# A nanobody on the acidic helices of an Hpt domain

A helical surface rich in glutamate poses a chemical problem. Carboxylates offer salt bridges and hydrogen bonds, but they are costly to strip of water, and here they lay among small hydrophobic patches and basic side chains. The target was an Hpt domain-containing protein from Eubacteriales.

Target sequence: MDQDVFLQQLAKAGVNTEQAIGRFMGNTALFLRFMQRLPEALRFAEIRKALGEQDDENFYMLVHTLKGTAANLAAEELAECAQAILVEYRTSGFKHMHKLDSLLRETELESERLSKVLRNLDGVAENG

Starting nanobody: EVQLVESGGGLVQAGGSLRLSCVASGIISRRLIFAWYRQPPGNERDWVATILRRGTVNADSVKGRFTVSRDNAKNTLYLQMNSLEPEDTATYYCWDQNNEIWGQGTLVTVSS

Modelled complex:
């Protein structure tokens, strides 16, 4: 797959590719290598467990880490999804559980949209 | 700066319907998450409904009676309220969750 076409697909999936490559000093291959590993770093199973247990310390920490990881790779739509969870939690804690569940589901769907694009990377990025 | 202005409040009889609007003066995109809250007289502000990117979620107290929607072309969010009861009497607020901005509120009074 042409690298420029793949970068366009990432941009359509909510990644600010220009900003990300700038952060990697123009090293597109390095950026793509880190991007390829992003879905593994998000720890949704642990976030879901913390939500179900209403685990104050772990839930906030895990979602905050998800946001930071997404932001570092300029996955802006994913980072915004995570931010919405953090705002809700800061405002209401676990008071509105089905709202938190819906926000987390949207974050999972956004991550899956990005992962679908990343599965087409095998011919462009090195295996991590 | 984004500002939110609610309208459509007023006096309505129990069992009636009312449609609230929230007009944003700034940027509205499909990626923004908005909510409706209400504050009954003498009580805390309470969550009513949220418009997510790909759907909506309502508080149990209004499930089946209230519907939220958006018209991005008009920068407007709506709260359709049906089967209103006196307990729905409150000041209704629009909330931009991403920017953490409140509107000024619009008063809804439901008479017996």
């Amino acid at each position: 797959m042409d690298q420029d076409v793949f970068l366009q697909q990432l941009a359509k999936a909510g990644v600010n590719t220009e900003q990300a490559i700038g952060r990697f000093m123009g090293n597109t291959a390095l950026f793509l290598r880190f991007m390829q590993r992003l879905p593994e770093a998000l720890r949704f199973a642990e976030i879901r467990k913390a939500l179900g247990e209403q685990d104050d310390e772990n839930f906030y920490m895990l979602v905050h880490t998800l946001k930071g990881t997404a932001a570092n790779l300029a996955a802006e739509e994913l980072a915004e999804c995570a931010q919405a969870i953090l705002v809700e939690y800061r405002t209401s804690g676990f008071k509105h559980m089905h709202k938190l569940d819906s926000l987390l589901r949207e974050t999972e769907l956004e991550s899956e949209r990005l992962s679908k694009v990343l599965r087409n990377l095998d011919g462009v990025a090195e295996n991590g | 700066e984004v500002q939110l202005v609610e309208s459509g409040g007023g006096l309505v009889q129990a069992g009636g319907s009312l449609r609230l609007s929230c007009v944003a003066s700034g940027i509205i995109s499909r990626r923004l998450i908005f909510a409706w809250y209400r504050q009954p007289p003498g009580n805390e502000r309470d969550w009513v409904a949220t418009i997510l990117r790909r759907g909506t979620v309502n508080a149990d107290s209004v499930k089946g009676r209230f519907t939220v929607s958006r018209d991005n072309a008009k920068n407007t969010l709506y709260l359709q309220m049906n089967s209103l009861e006196p307990e729905d009497t409150a000041t209704y607020y629009c909330w931009d969750q991403n920017n953490e901005i409140w509107g000024q509120g619009t008063l809804v009074t439901v008479s017996s």

Residues are numbered sequentially along each chain, without an antibody numbering scheme. All structures were computed, and every effect on binding was judged from a predicted interface, never measured.

At the start, the nanobody's CDR1 touched target Glu77, CDR2 lay along the target from His98 to Glu110, and CDR3 reached target Ala84, Val87, Arg90 and Lys99. Each design added swaps to the incumbent, the best nanobody up to that point.

## The CDR2 and CDR3 contacts

The first design combined Leu52Met, Arg54His and Asn98Gln, and it outperformed the start in silico. In CDR2, Met52 kept leucine's contacts with target Ser102, Leu103 and Glu106. His54 gave up a salt bridge to target Glu110 and packed against Glu106 and Leu109, with no arginine left at that position to crowd the like charge of target Arg113. In CDR3, Gln98 reached target Glu80, where asparagine had found no steady partner. Any of these might have helped, and all were carried forward.

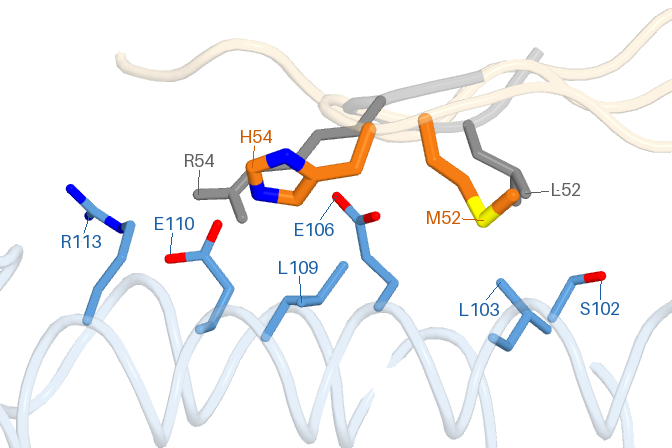
Arg54His and Leu52Met beside target Leu103, Glu106, Glu110 and Arg113, with old side chains gray, new ones orange and target residues blue. Dashes in these pictures mark polar contacts in a single prediction; the description keeps to bonds found in a majority of the models.

Ser29Asp with Glu100Asp came out far behind in the prediction. No reliable pose emerged. Glu100 in CDR3 had touched target Val87 and paired with Arg90, which a shorter acid might not reach. Asp29 in CDR1 may also have been repelled by target Glu80, which serine had grazed.

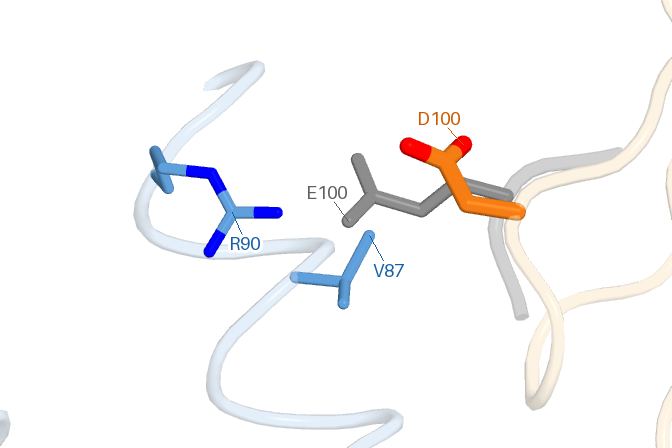
Glu100Asp, overlaid on the incumbent's pose, with target Val87 and Arg90.

Paired instead with Asn58Leu, Ser29Asp was again expected to give a much weaker binder. Leu58 preserved the backbone hydrogen bond to target His98, while Asp29 had no steady partner and the nanobody's Gln97 lost its bond to target Lys99. The shared aspartate was a natural suspect near an acidic surface, though it was never tried alone.

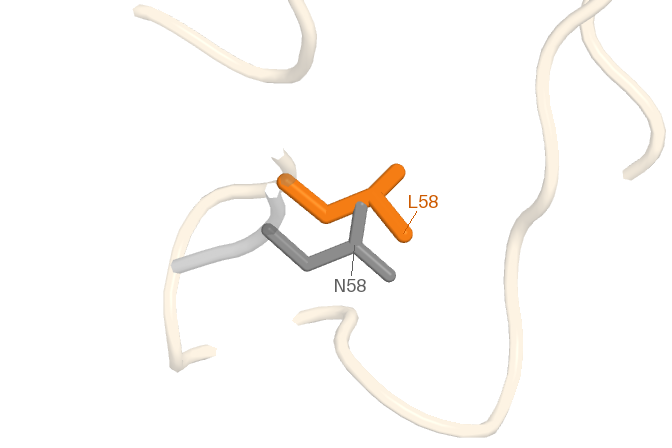
Asn58Leu, with no target residue close enough to be drawn.

Gln97Asn and Glu100Gln, both in CDR3, came out ahead in the prediction and gave the new incumbent. The shorter Asn97 bonded to the backbone of target Glu80 in place of the earlier bonds to Ala84 and Lys99, and still packed against Ala84. Gln100 surrendered the salt bridge to target Arg90. Meanwhile, in CDR1, Leu32 settled against target Glu77 and Glu80, and the Ile33 backbone bonded to Glu80. Closer seating of both loops plausibly outweighed the lost ion pair.

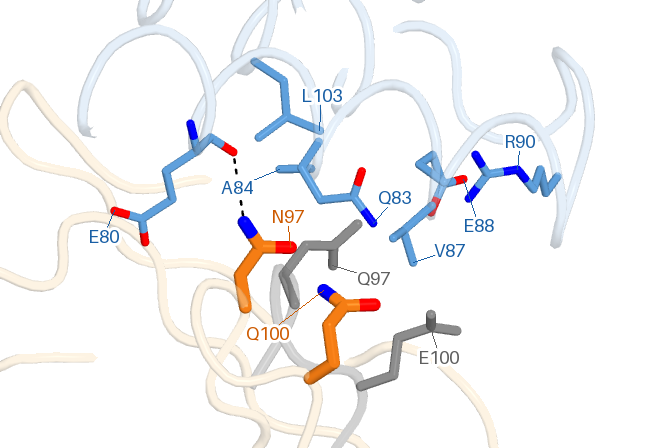
Gln97Asn and Glu100Gln near target Glu80, Ala84, Val87 and Arg90.

## CDR1 and CDR2 across the helical face

A design carrying Leu32Ala, Met52Gln and His54Val underperformed badly in silico. Its position on the target was too uncertain to read. In the incumbent, Leu32 had lain against target Glu77, Glu80 and Glu110, Met52 had covered Leu103, and His54 had hydrogen-bonded to Glu106. Removing bulk, adding polarity and deleting a bonding group at once may have left too little to hold the loops.

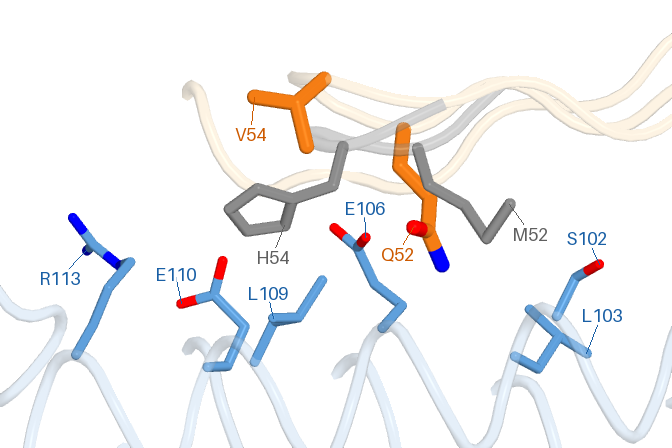
Met52Gln and His54Val, overlaid on the incumbent's pose, near target Leu103, Glu106 and Leu109.

Phe34Met with Val57Asp finished about level in the prediction, so the incumbent stayed. Neither residue at position 34 touched the target steadily. In CDR2, Asp57 traded valine's packing against target Lys99 for hydrogen bonds to His98 and Ser102, while the nanobody's Trp47 lost touch with target His96. The gains and losses apparently cancelled.

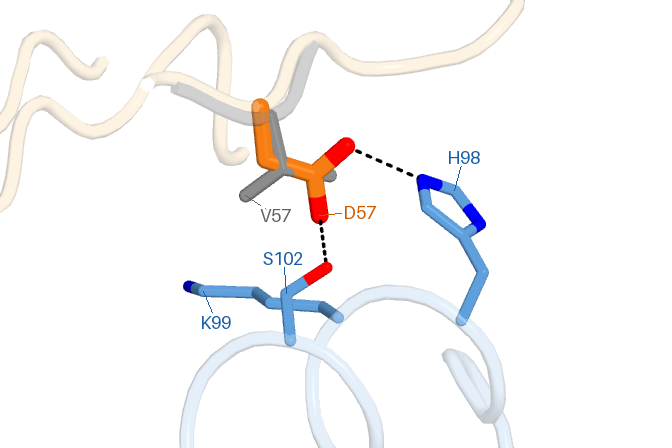
Val57Asp beside target His98, Lys99 and Ser102.

When Leu32Pro accompanied Val57Asp, the design was expected to be a weaker binder. Asp57 made the same bonds as before, which pointed to the proline. Pro32 only brushed target Glu80 and Glu106, losing leucine's packing and its backbone bond to Glu80. Proline restricts the backbone and has no amide hydrogen to donate, and either property could have unsettled the loop.

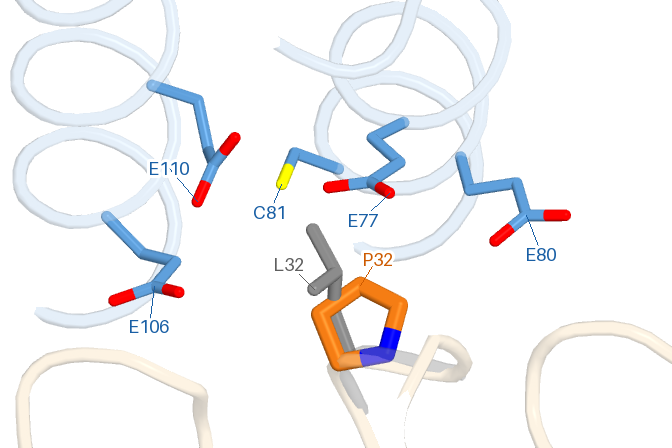
Leu32Pro near target Glu77, Glu80, Glu106 and Glu110.

Arg30Trp, Leu32Trp and Gln98Arg together made no clear difference in silico and were not kept. Trp30 had no steady contact, where arginine had grazed target Glu77 and Glu80. Trp32 packed only against Glu80. Arg98, however, formed salt bridges with target Glu76 and Glu80, perhaps compensating for a looser CDR1.

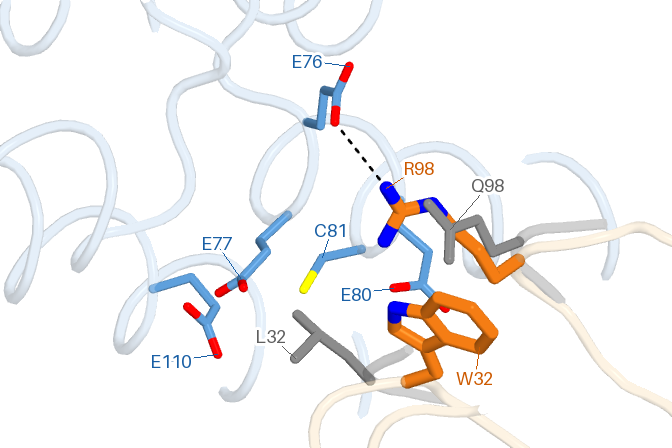
Leu32Trp and Gln98Arg with target Glu76, Glu77 and Glu80.

The combination of Leu32Arg, Thr50Gln and Met52Lys fell far behind in the prediction. It yielded no trustworthy pose. Thr50 had scarcely reached target Lys99, but Leu32 and Met52 had both been well packed. Although cations might seem to suit this target, a charge beside target Leu103 could have cost more in lost hydration than it recovered.

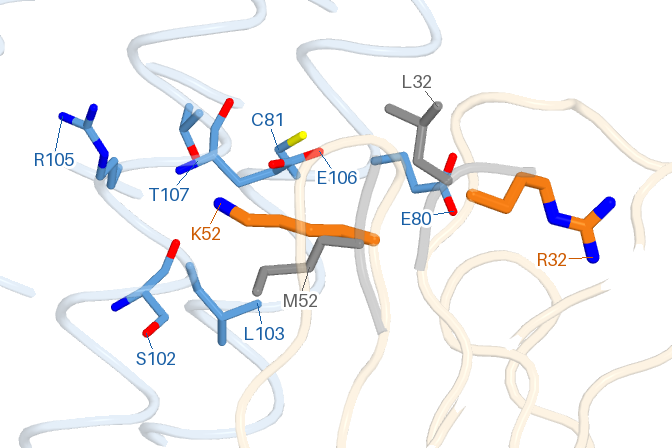
Met52Lys and Leu32Arg, overlaid on the incumbent's pose, near target Glu80, Leu103 and Glu106.

Arg31His, Leu32Ala and Val57Pro underperformed the incumbent in silico. His31 lost arginine's faint contact with target Glu80, Ala32 only skimmed that residue, and Pro57 kept target Ser102 but lost Lys99. The nanobody's Met52 also came away from target Leu103. Thinner packing in both loops was a likely cause.

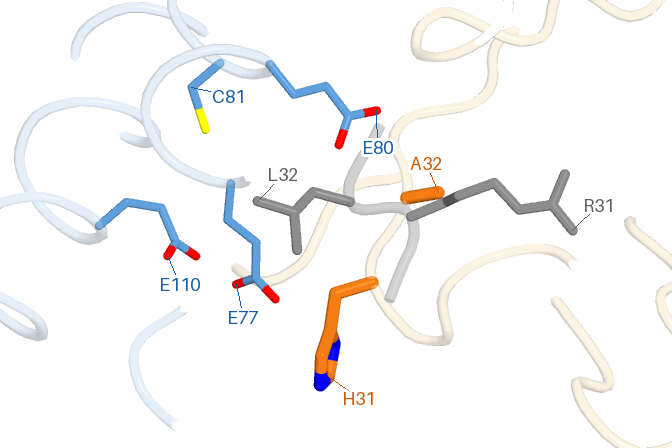
Leu32Ala and Arg31His near target Glu77, Glu80 and Glu110.

With Arg31Lys, Leu32Phe and Ile33Phe, the nanobody was expected to be a far weaker binder. Neither Lys31 nor Phe32 held a steady contact. Phe33 spread across target Glu80, Cys81, Leu103 and Glu106, but lacked isoleucine's backbone bond to Glu80 and its packing against Ala84. The adjacent rings may have been too bulky for CDR1 to seat as before.

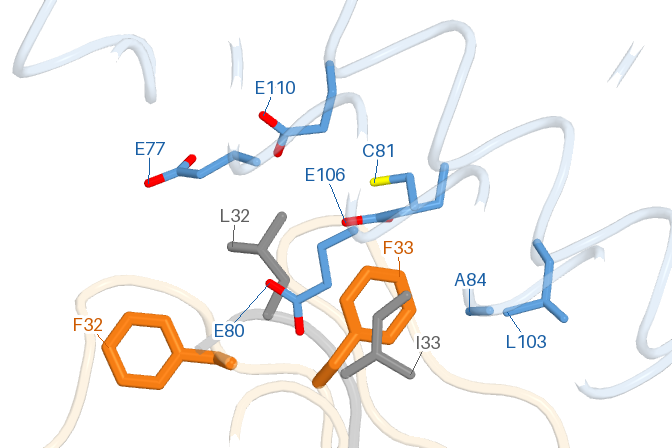
Ile33Phe and Leu32Phe among target Glu80, Cys81, Ala84 and Leu103.

Arg31Ser, Val57Thr and Trp95Gly came out behind in the prediction. Ser31 grazed target Glu80 much as arginine had, and Thr57 retained only target Ser102. Trp95 had no steady target contact, yet the variant lost the bonds from Ile33 and Asn97 to target Glu80. The tryptophan may have supported the loops from within, although its effect was not isolated.

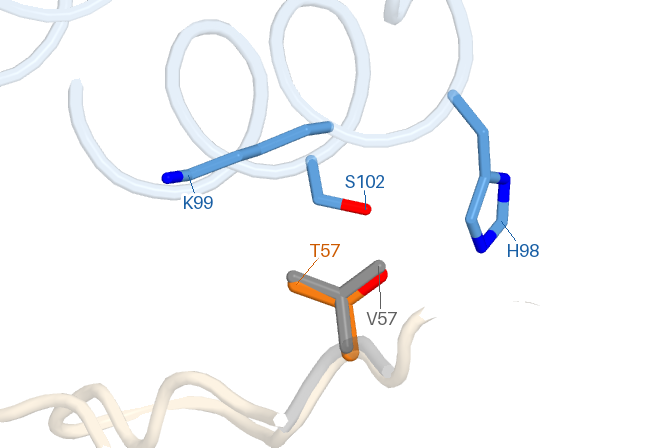
Val57Thr beside target His98, Lys99 and Ser102.

## The contacts around target Glu80 and Glu106

His54Thr with Gln98Lys outperformed the incumbent in silico and replaced it. Thr54 reproduced histidine's hydrogen bonds to target Glu106 and its packing against Glu106 and Leu109. Lys98 lay against target Glu80, as glutamine had, without a steady salt bridge. The contacts did not explain the gain, though added positive charge near the glutamates may have contributed.

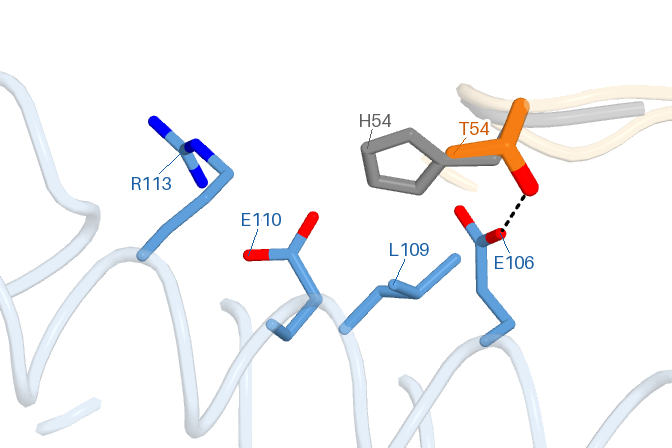
His54Thr with target Glu106, Leu109, Glu110 and Arg113.

Arg30Lys and Lys98Asn were together expected to give a weaker binder. In this incumbent, Arg30 paired with target Glu77 and bonded to the backbone of Ala11, whereas Lys30 merely brushed Glu80. Asn98 still touched target Glu80 but carried no charge. Both swaps plausibly weakened attraction to the acidic patch.

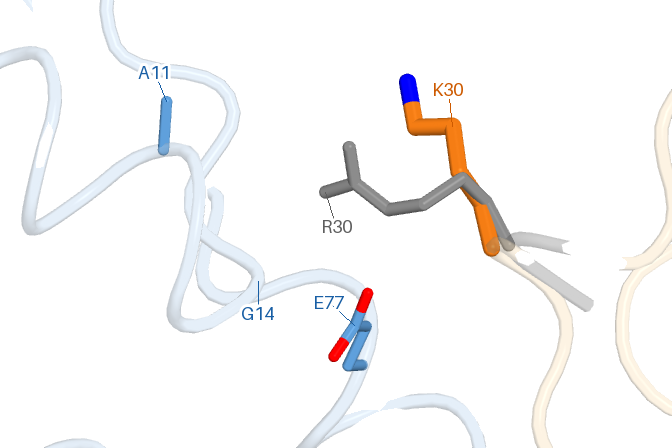
Arg30Lys near target Ala11, Gly14 and Glu77.

Met52Leu and Asn97Gln, both returns to starting residues, underperformed by a wide margin in silico. Leu52 no longer reached target Leu103, and Gln97 packed against target Glu80 and Ala84 without asparagine's bond to the Glu80 backbone. The nanobody's Thr54 also lost its backbone bond to target Glu106. Since leucine had reached Leu103 at the start, the fit probably depended on how the surrounding loops were seated.

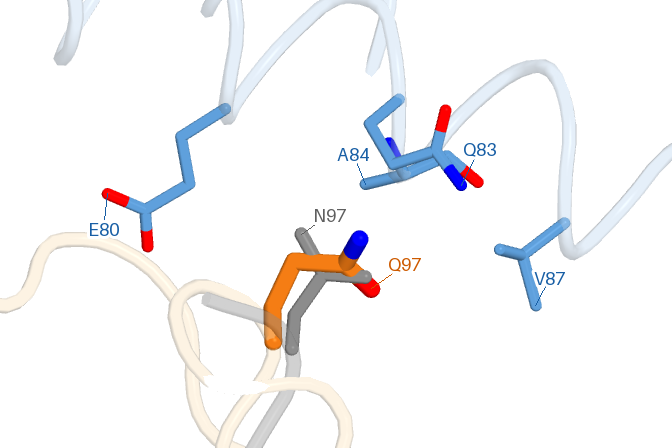
Asn97Gln beside target Glu80, Gln83, Ala84 and Val87.

The design with Arg30Lys, Asn97Thr and Gln100Glu came out behind in the prediction. Lys30 again missed target Ala11 and Glu77. Thr97 packed against target Gln83 and Ala84 but lost the bond to the Glu80 backbone. Glu100 hydrogen-bonded to target Gln83 without recovering the salt bridge to Arg90, apparently too little to offset the losses.

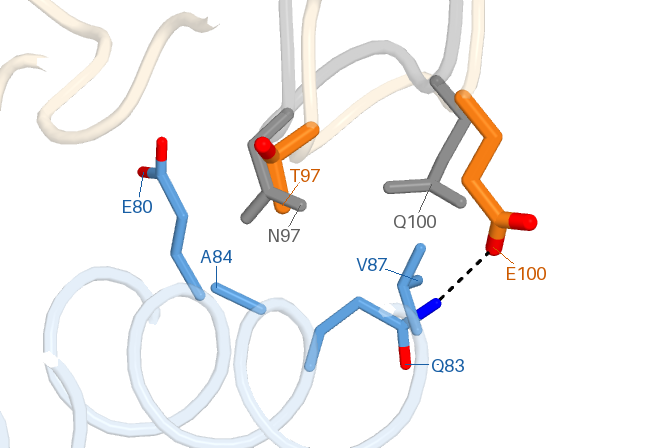
Asn97Thr and Gln100Glu near target Glu80, Gln83, Ala84 and Val87.

Arg30Pro with Thr54Phe roughly matched the incumbent in silico and did not displace it. Pro30 lost arginine's contacts, and the Leu32 backbone released target Glu80. Phe54 gave up threonine's side-chain bond to target Glu106 but kept the backbone bond and extended its packing to Glu110 and Arg113. That broader cover may have balanced the losses in CDR1.

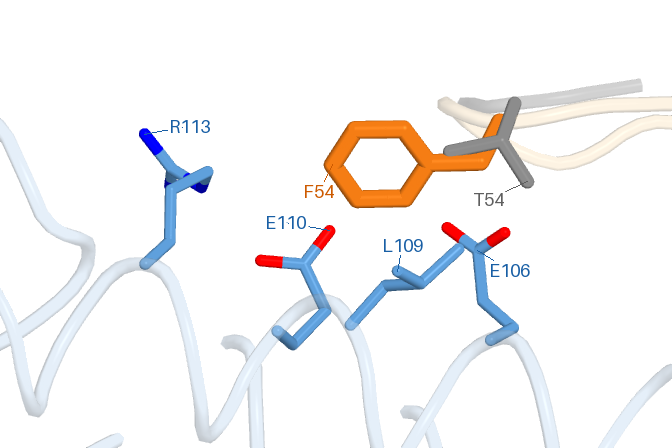
Thr54Phe with target Glu106, Leu109, Glu110 and Arg113.

## The assembled interface

The best design overall was the incumbent established by His54Thr and Gln98Lys. It differed from the start by Leu52Met, Arg54Thr, Gln97Asn, Asn98Lys and Glu100Gln, and it was expected to be a much stronger binder, with a confidently modelled interface.

Final nanobody: EVQLVESGGGLVQAGGSLRLSCVASGIISRRLIFAWYRQPPGNERDWVATIMRTGTVNADSVKGRFTVSRDNAKNTLYLQMNSLEPEDTATYYCWDNKNQIWGQGTLVTVSS

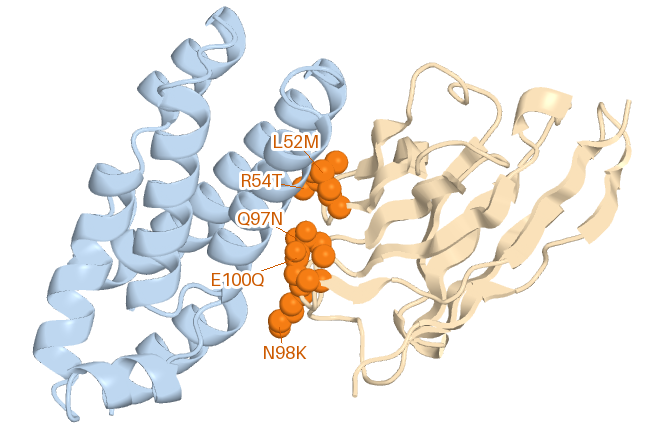
The final complex, with the target pale blue, the nanobody pale orange and side chains that differ from the start as orange spheres.

The predictions favored a binder that gathered CDR1 and CDR3 around target Glu80. Aliphatic Leu32 and Ile33 supplied packing and backbone hydrogen bonds, and the short amide of Asn97 reached the target backbone. Positive residues suited the edge of this acidic patch, as with Lys98 and Arg30, although Arg30 could be lost without net cost alongside other swaps. Neutral Gln100 sufficed beside target Gln83.

In CDR2, they favored flexible, nonpolar Met52 over target Leu103, and an uncharged residue at position 54 that kept the backbone bond to Glu106 while covering Leu109. The unchanged Arg53 paired with target Glu77 and Glu110, while Tyr37, Trp47 and Val57 held the region around target Lys99.

The combinations to avoid, by the same predictions, included aspartate at nanobody position 29, alanine or proline at 32, phenylalanines at both 32 and 33, polar or charged residues at 52, and glycine at 95. No swap was tested alone, so these remained inferences. Overall, the predictions favored close packing and backbone hydrogen bonds over the preservation of every salt bridge.